Nanobody variants against an SCP2 sterol-binding domain

The binder covers a patch of helices, a strand and their connecting loops on an SCP2 sterol-binding domain-containing protein from Actinomycetota. It is a nanobody of 118 residues, numbered sequentially along the chain rather than by an antibody scheme. All complexes here are modeled, and every binding outcome is a prediction rather than a measurement.

Target sequence: MTDATAEFFDALSQSGHEPLLEKAKGTVSFELTNGTRVECWLVTLENGDVNVSRKNAKADCTVRVNKDLFEAIAAGQANAMAAFLRGEVAIDGDMELMALFQRVFPGPPTKRPRRQNGGSVGRSS

Starting nanobody: QVQLQESGGGLVQAGGSLRLSCAASGYIASIFFVGWYRQAPGKEREFVAAILRTGDIYYADSVKGRFTISRDNAKNTVYLQMNSLKPEDTAVYYCAAQDKYPSTPSYWGQGTQVTVSS

In silico complex, binder last:
Amino acid sequence: MTDATAEFFDALSQSGHEPLLEKAKGTVSFELTNGTRVECWLVTLENGDVNVSRKNAKADCTVRVNKDLFEAIAAGQANAMAAFLRGEVAIDGDMELMALFQRVFPGPPTKRPRRQNGGSVGRSS
Amino acid sequence: QVQLQESGGGLVQAGGSLRLSCAASGYIASIFFVGWYRQAPGKEREFVAAILRTGDIYYADSVKGRFTISRDNAKNTVYLQMNSLKPEDTAVYYCAAQDKYPSTPSYWGQGTQVTVSS
Repeated sequence: MTDATAEFFDALSQSGHEPLLEKAKGTVSFELTNGTRVECWLVTLENGDVNVSRKNAKADCTVRVNKDLFEAIAAGQANAMAAFLRGEVAIDGDMELMALFQRVFPGPPTKRPRRQNGGSVGRSS
Repeated sequence: QVQLQESGGGLVQAGGSLRLSCAASGYIASIFFVGWYRQAPGKEREFVAAILRTGDIYYADSVKGRFTISRDNAKNTVYLQMNSLKPEDTAVYYCAAQDKYPSTPSYWGQGTQVTVSS
């Protein structure tokens, strides 16, 4: 039995410190909808130190997203800011804090596009 | 408070290229992203590309590899280089900007028509 949401936040909490987040300070609340239910995860960030809780508290940034889409983002199958730009994620509050936080999500290869096909080499330069 | 002016649209044959420009003026200090959206007849407006204040760049899957967004900070202008154009790229292209806080209204240009003939 797998809950990819819980796995993501548990891994983040166990890390305790994220070098990618050293310039982030504040709180990010994730409100994940699943049908009529909403589950909340509160992330507190300071100097790369990360604390995760299930508190439902005011945050500097609140991110509202369907649980299925959140899990796709956590698995690297979708991008959080791209989804926001498409209107699939709602953000209230400090967007720059969320832009910093989203760096902990896995993403596609950063240097070159992935190409697959019968006749083409999947490289650029 | 923020004004956006697009230019560079037009008619082009499939496989061709166009470069769109979006010049921003007014109170721009808190703009979080500038981007491009498009709307084809009978369809909803859709995301194309954006560049964040941080420099991070995002593309819709349908345009990755063909379109390139860039920014000239000295001119407060964002560009969309559109290569390998297809008839399905035909749409009105809108420049959009969003303040750092999403609760503030988004800013939109008037749009520029791009028509790709087969």

On the target, the helices present M81, A82, F84, L85 and R86, along with M95, E96 and A99. Between these groups run the strand A90, I91, D92 and the loop residues G93 and D94. At the start, the binder's CDR1 and CDR2 lie against the helices, framework residues Y37 and F47 meet target L85, and CDR3 reaches the stretch from target G93 to E96. Each variant is built on the running best and compared with it, and every swap is in the binder.

1. Y101F and P102G, both in CDR3, leave predicted affinity about level. F101 rests against target G93 and D94 as the tyrosine did, while G102 gives up the proline's packing with target M95 and only grazes that area. The binder repositions, making new backbone hydrogen bonds from its K100 to target M95 and from its S103 to target I91. However, K100 loses its packing and salt bridge with target E96, so gains and losses may cancel. The starting design remains the running best.

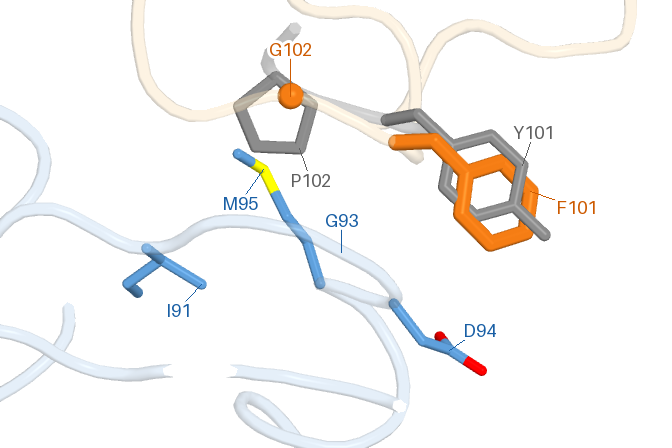
P102G and Y101F beside target I91, G93, D94 and M95, with old side chains in gray, new ones in orange and target residues in blue. Dashes in these pictures mark polar contacts in a single prediction; a bond that most other predictions lack is treated as absent in the text.

2. K100S, Y101F, P102G and P105G go into CDR3 together, and computed binding goes up. In a shifted pose, S100 trades the lysine's salt bridge to target E96 for a backbone hydrogen bond with target M95. G102 bonds backbone to backbone with target G93, which F101 now only brushes, and position 105 has no lasting contact before or after. Since the swaps at 101 and 102 were neutral as a pair, K100S, P105G or their interplay with that pair appears to matter. A less constrained loop may fit the target's main chain more readily. This variant becomes the running best.

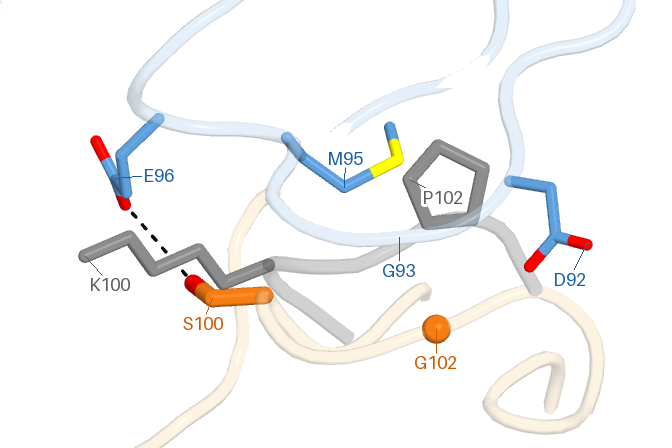
K100S and P102G near target D92, G93, M95 and E96, with the old binder laid onto the new pose.

3. With F33N in CDR1, predicted affinity is far lower. The phenylalanine lies against target F84 and L85, and the asparagine variant cannot be placed on the target with confidence. A small polar amide is probably a poor substitute for a ring on this hydrophobic surface. F33 stays.

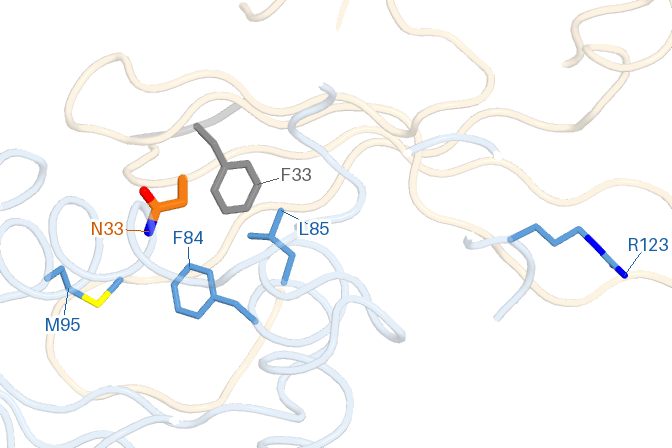
F33N with target F84, L85, M95 and R123.

4. The predicted effect of F32Y, L52H, Y59H and S103V is strongly negative. In the running best, CDR1's F32 nestles among target M81, M95, E96 and A99, and CDR3's S103 hydrogen bonds to target D92. In CDR2, L52 just reaches target M81 and Y59 has no regular partner. The variant yields no reliable complex. Added polarity near the methionines and a lost hydrogen bond are both plausible costs, but the swaps cannot be separated, and none is kept.

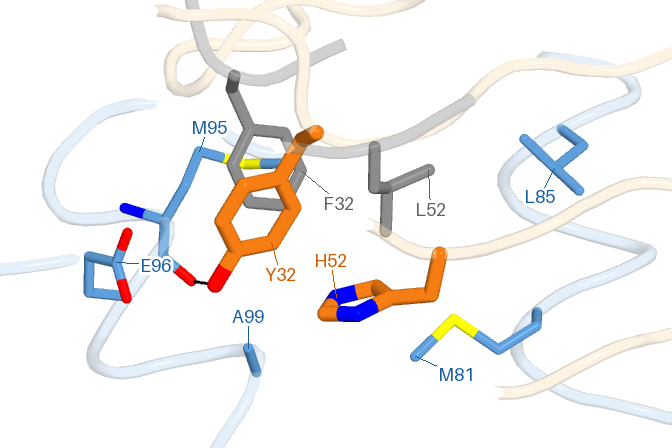
F32Y and L52H near target M81, L85, M95, E96 and A99.

5. Y59S in CDR2 makes no appreciable difference to computed binding. Neither side chain keeps a contact with the target, which likely explains why the ring is dispensable. The binder moves and its F101 settles against target D94, with no net benefit. The running best is unchanged.

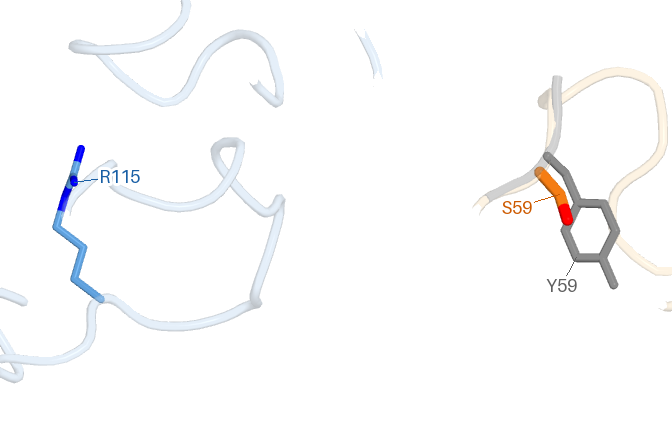
Y59S with target R115.

6. Computed binding goes down with G102I in CDR3. The glycine's backbone hydrogen bond to target G93 disappears, the pose changes, and the isoleucine finds nothing to hold. A branched side chain may restrict the backbone shape or the close approach that this bond needs. G102 is retained.

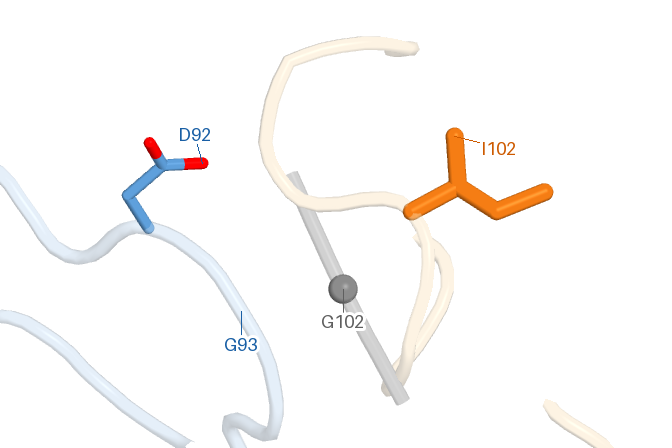
G102I beside target D92 and G93.

7. F32Y in CDR1 and Y59R in CDR2 give a much lower predicted affinity. Where F32 met target M81, M95, E96 and A99, the tyrosine keeps only M95 in an altered pose. Position 59 still has no stable contact, and binder F101 gains packing with target D94. The lost contacts suggest that the added hydroxyl fits badly in this largely nonpolar spot. Still, tolerance of serine at 59 does not clear arginine of blame. Both swaps are dropped.

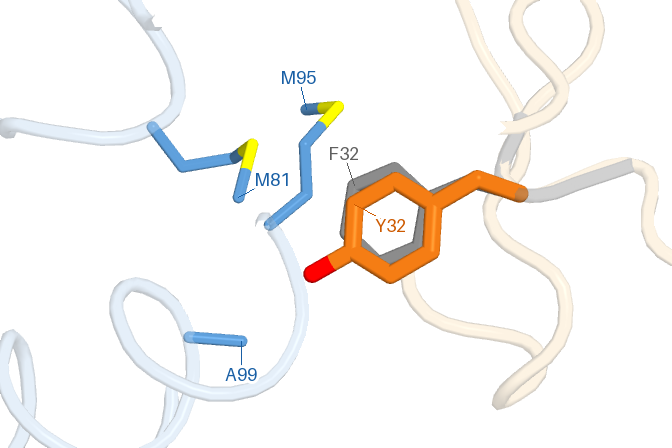
F32Y near target M81, M95 and A99, with the old binder laid onto the new pose.

8. Combining F32D, L52F, Y58I and S106G sends computed binding down sharply. No dependable pose emerges, so only the old contacts can guide a reading. D32 would put a negative charge beside the target's methionines and its acidic E96, while I58 removes a CDR2 ring that spans target M81, A82 and L85. L52 had only a marginal contact with target M81, and CDR3's S106 had none that persisted. The changes at 32 and 58 are the likelier culprits, though neither is isolated. Nothing carries forward.

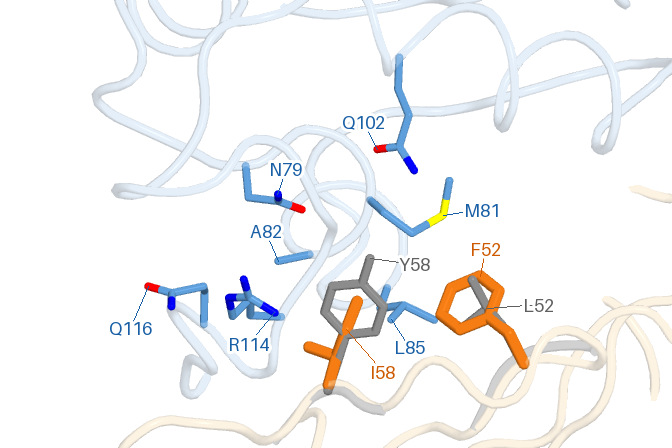
Y58I and L52F near target N79, M81, A82 and L85, with the variant laid onto the earlier design's pose.

9. For A50W in CDR2 with S106L in CDR3, the predicted effect is large and negative. The alanine's methyl group sits against target L85, whereas S106 has no regular contact, and the variant has no trustworthy placement. Binder F33, F47 and Y58 also crowd around that leucine, so there may be no room for tryptophan. A contribution from S106L cannot be excluded, and the pair is discarded.

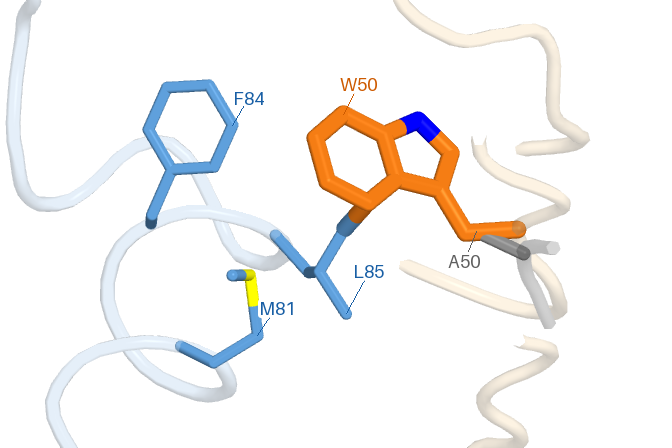
A50W against target M81, F84 and L85.

10. S103R in CDR3 leaves computed binding essentially where it was. The serine's hydrogen bond to target D92 is lost, and the arginine forms no lasting pair with that aspartate despite its opposite charge. As the binder readjusts, its S100 comes to rest against target E96, perhaps offsetting the loss. The swap is not adopted.

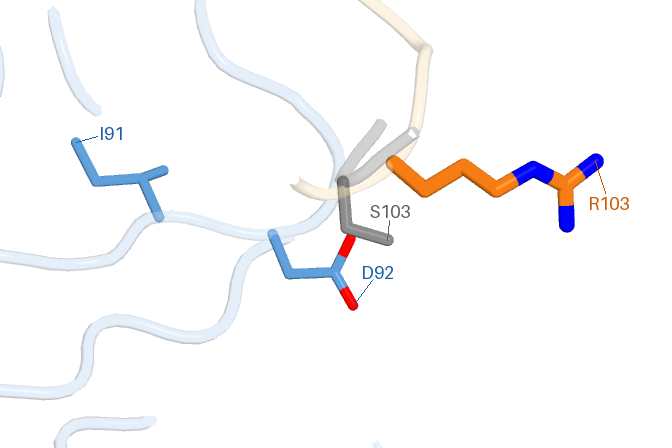
S103R beside target I91 and D92.

11. Predicted affinity is far lower after Y58R in CDR2. The tyrosine covers target M81, A82 and L85, and with arginine the complex can no longer be modeled confidently. A flat aromatic ring seems to suit this nonpolar helix face much better than a flexible, charged side chain. Y58 stays.

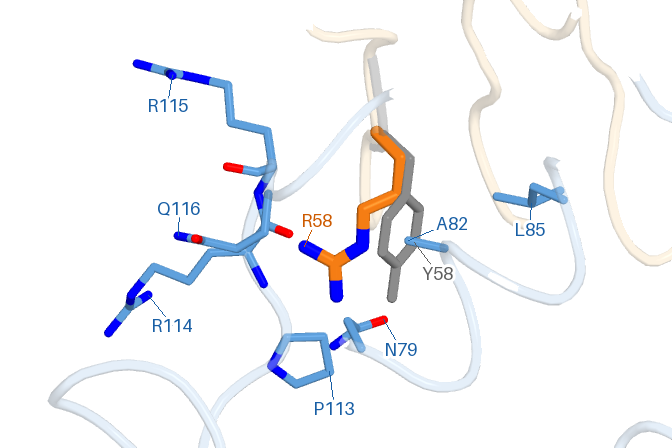
Y58R near target N79, A82, L85 and R114, with the variant laid onto the earlier design's pose.

12. S106P in CDR3 has a positive predicted effect. Neither serine nor proline holds a contact with the target, but the pose changes and binder S100 gains packing with target E96. That same gain accompanied the neutral S103R, so the contacts do not fully explain the result. Proline may help by steadying the end of the loop. This variant is the new running best.

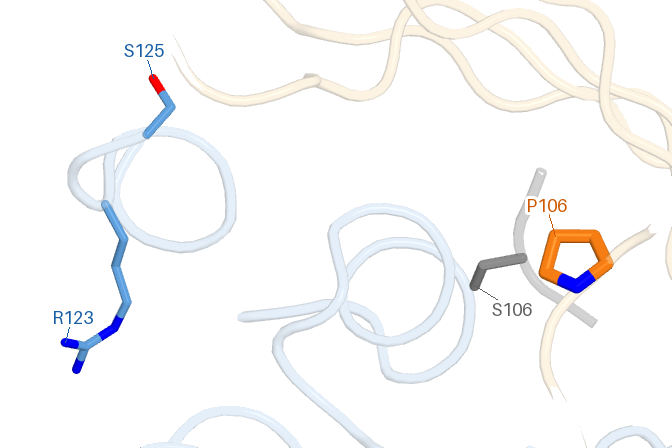
S106P with target R123 and S125.

13. With D99E and S103K in CDR3, predicted affinity is higher. Binder position 99 skims target M95 both before and after. K103 lies against target D92, which the serine now only brushed in the running best. Next door, binder T104 gains packing with target F84 and hydrogen bonds to the backbone of target I91 through both its main chain and its side chain. Lysine is a reasonable neighbor for aspartate, but charge alone is an unlikely explanation, since arginine brought no gain earlier. Better seating along the target strand may be the benefit. Credit belongs to the pair, and both enter the running best.

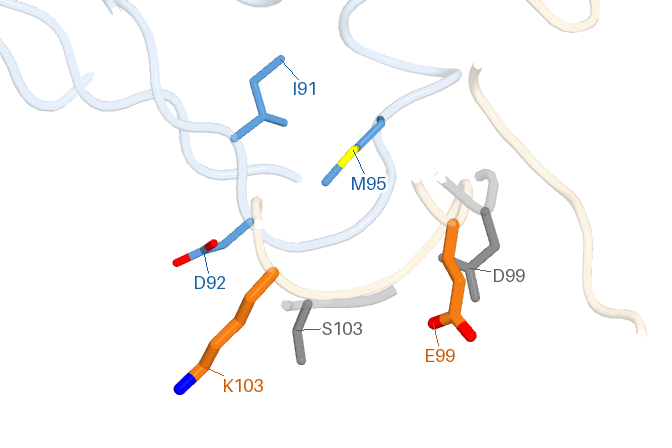
S103K and D99E near target I91, D92 and M95.

14. Computed binding goes down steeply with F32L, F33I, R53H and S100A. In the running best, the CDR1 rings together cover target M81, F84, L85, M95, E96 and A99. CDR2's R53 forms a salt bridge with target E96, and the hydroxyl-bearing S100 also hydrogen bonds to that glutamate. The variant gives no credible pose. Smaller hydrophobic side chains may underfill the surface while the hold on E96 weakens, but the share of each swap is unknown. All are set aside.

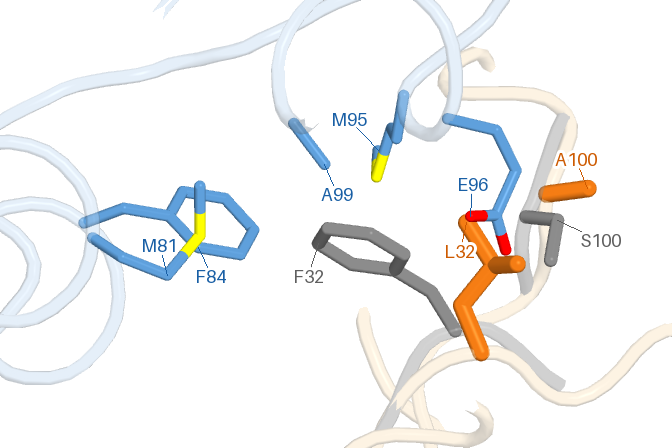
F32L and S100A near target M81, F84, M95, E96 and A99, with the variant laid onto the earlier design's pose.

15. R53H in CDR2 and G102L in CDR3 have a negative predicted effect. H53 still touches and hydrogen bonds to target E96, but the salt bridge is gone. L102 only grazes target G93 and M95, without the glycine's backbone bond, and binder T104 loses its hold on target F84 and I91. The resemblance to G102I suggests that bulk at 102 unseats the loop, although the lost charge may also count. The running best stands.

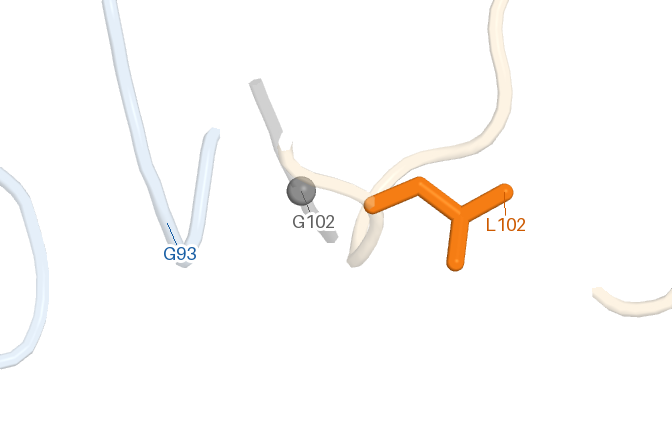
G102L beside target G93.

16. S30D in CDR1 together with Y58R in CDR2 makes predicted affinity much lower. S30 lightly touches target E96, Y58 lies across target M81, A82 and L85, and the variant's position is uncertain. Aspartate could repel the glutamate, but Y58R alone already caused a large drop, so little can be learned about S30D. Neither swap is kept.

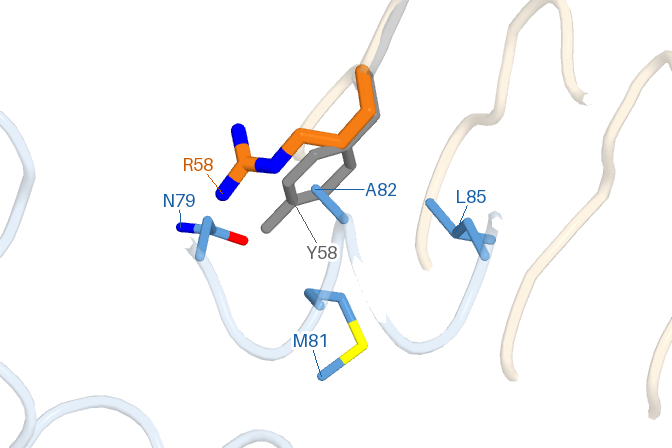
Y58R near target N79, M81, A82 and L85, with the variant laid onto the earlier design's pose.

17. When S30R, F33L, S100N and T104R are combined, computed binding goes down. R30 loses the serine's faint contact with target E96, and L33 keeps target L85 but not F84. R104 gives up the threonine's packing with target F84 and A90 and its hydrogen bonds to I91 and D92. Binder F32 also slips off target M81 and F84.

There are gains as well. N100 rests against target D94 and M95, hydrogen bonding to D94 and to the backbone of M95 and E96. Binder F101 takes over the backbone bond to target G93 from G102, and binder Y58 bonds to target Q102. These new polar links apparently fail to repay the lost hydrophobic cover and strand pairing, and the variant is not carried forward.

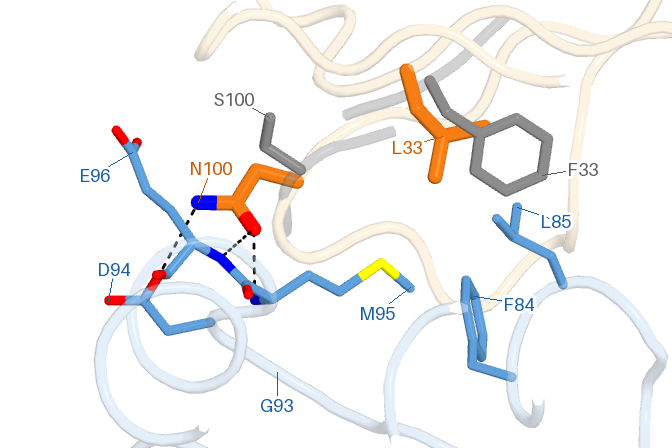
S100N and F33L near target F84, L85, G93, D94, M95 and E96.

18. The predicted effect of I31N in CDR1 is strongly negative. The isoleucine makes only a glancing contact with target E96, yet the asparagine variant has no reliable pose. Target contacts do not explain so large a drop. I31 may support the loop shape that presents binder F32 and F33, and it stays.

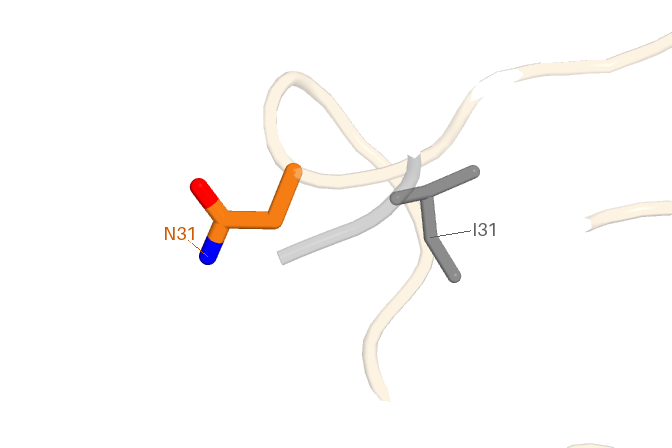
I31N, with the variant laid onto the earlier design's pose and no target residue close enough to be drawn.

The best design overall is the variant from trial 13. It carries D99E, K100S, Y101F, P102G, S103K, P105G and S106P, all in CDR3. Its predicted affinity is far higher than that of the start, and its interface is modeled with confidence.

Final nanobody: QVQLQESGGGLVQAGGSLRLSCAASGYIASIFFVGWYRQAPGKEREFVAAILRTGDIYYADSVKGRFTISRDNAKNTVYLQMNSLKPEDTAVYYCAAQESFGKTGPYWGQGTQVTVSS

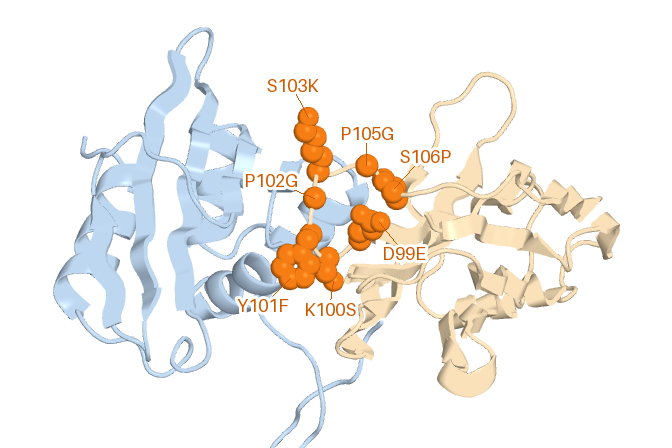
The whole final complex, with the target in pale blue, the binder in pale orange and the side chains that differ from the start as orange spheres.

Against this target, the predictions favor aromatic cover for the hydrophobic helices. Binder F32 sits among target M81, F84, M95, E96 and A99, F33 meets F84 and L85, and Y58 spans M81, A82 and L85. Around target L85, the models also retain a small A50, the ring of F47 and a hydrogen bond from Y37 to the leucine's backbone.

Along the target's strand and loop, they favor a CDR3 that pairs with the main chain: binder S100 with target M95, G102 with G93, and T104 with I91. Binder R53 and K103 place positive side chains by target E96 and D92, while Q98 and F101 rest against target M95 and D94. Proline at binder position 106 helps computed binding without a direct contact.

The clearest things to avoid, each tested alone, are asparagine at binder position 31 or 33, arginine at 58 and isoleucine at 102. Combined swaps also argue, less firmly, against replacing F32, enlarging A50, putting leucine at 102, or giving up R53 or T104.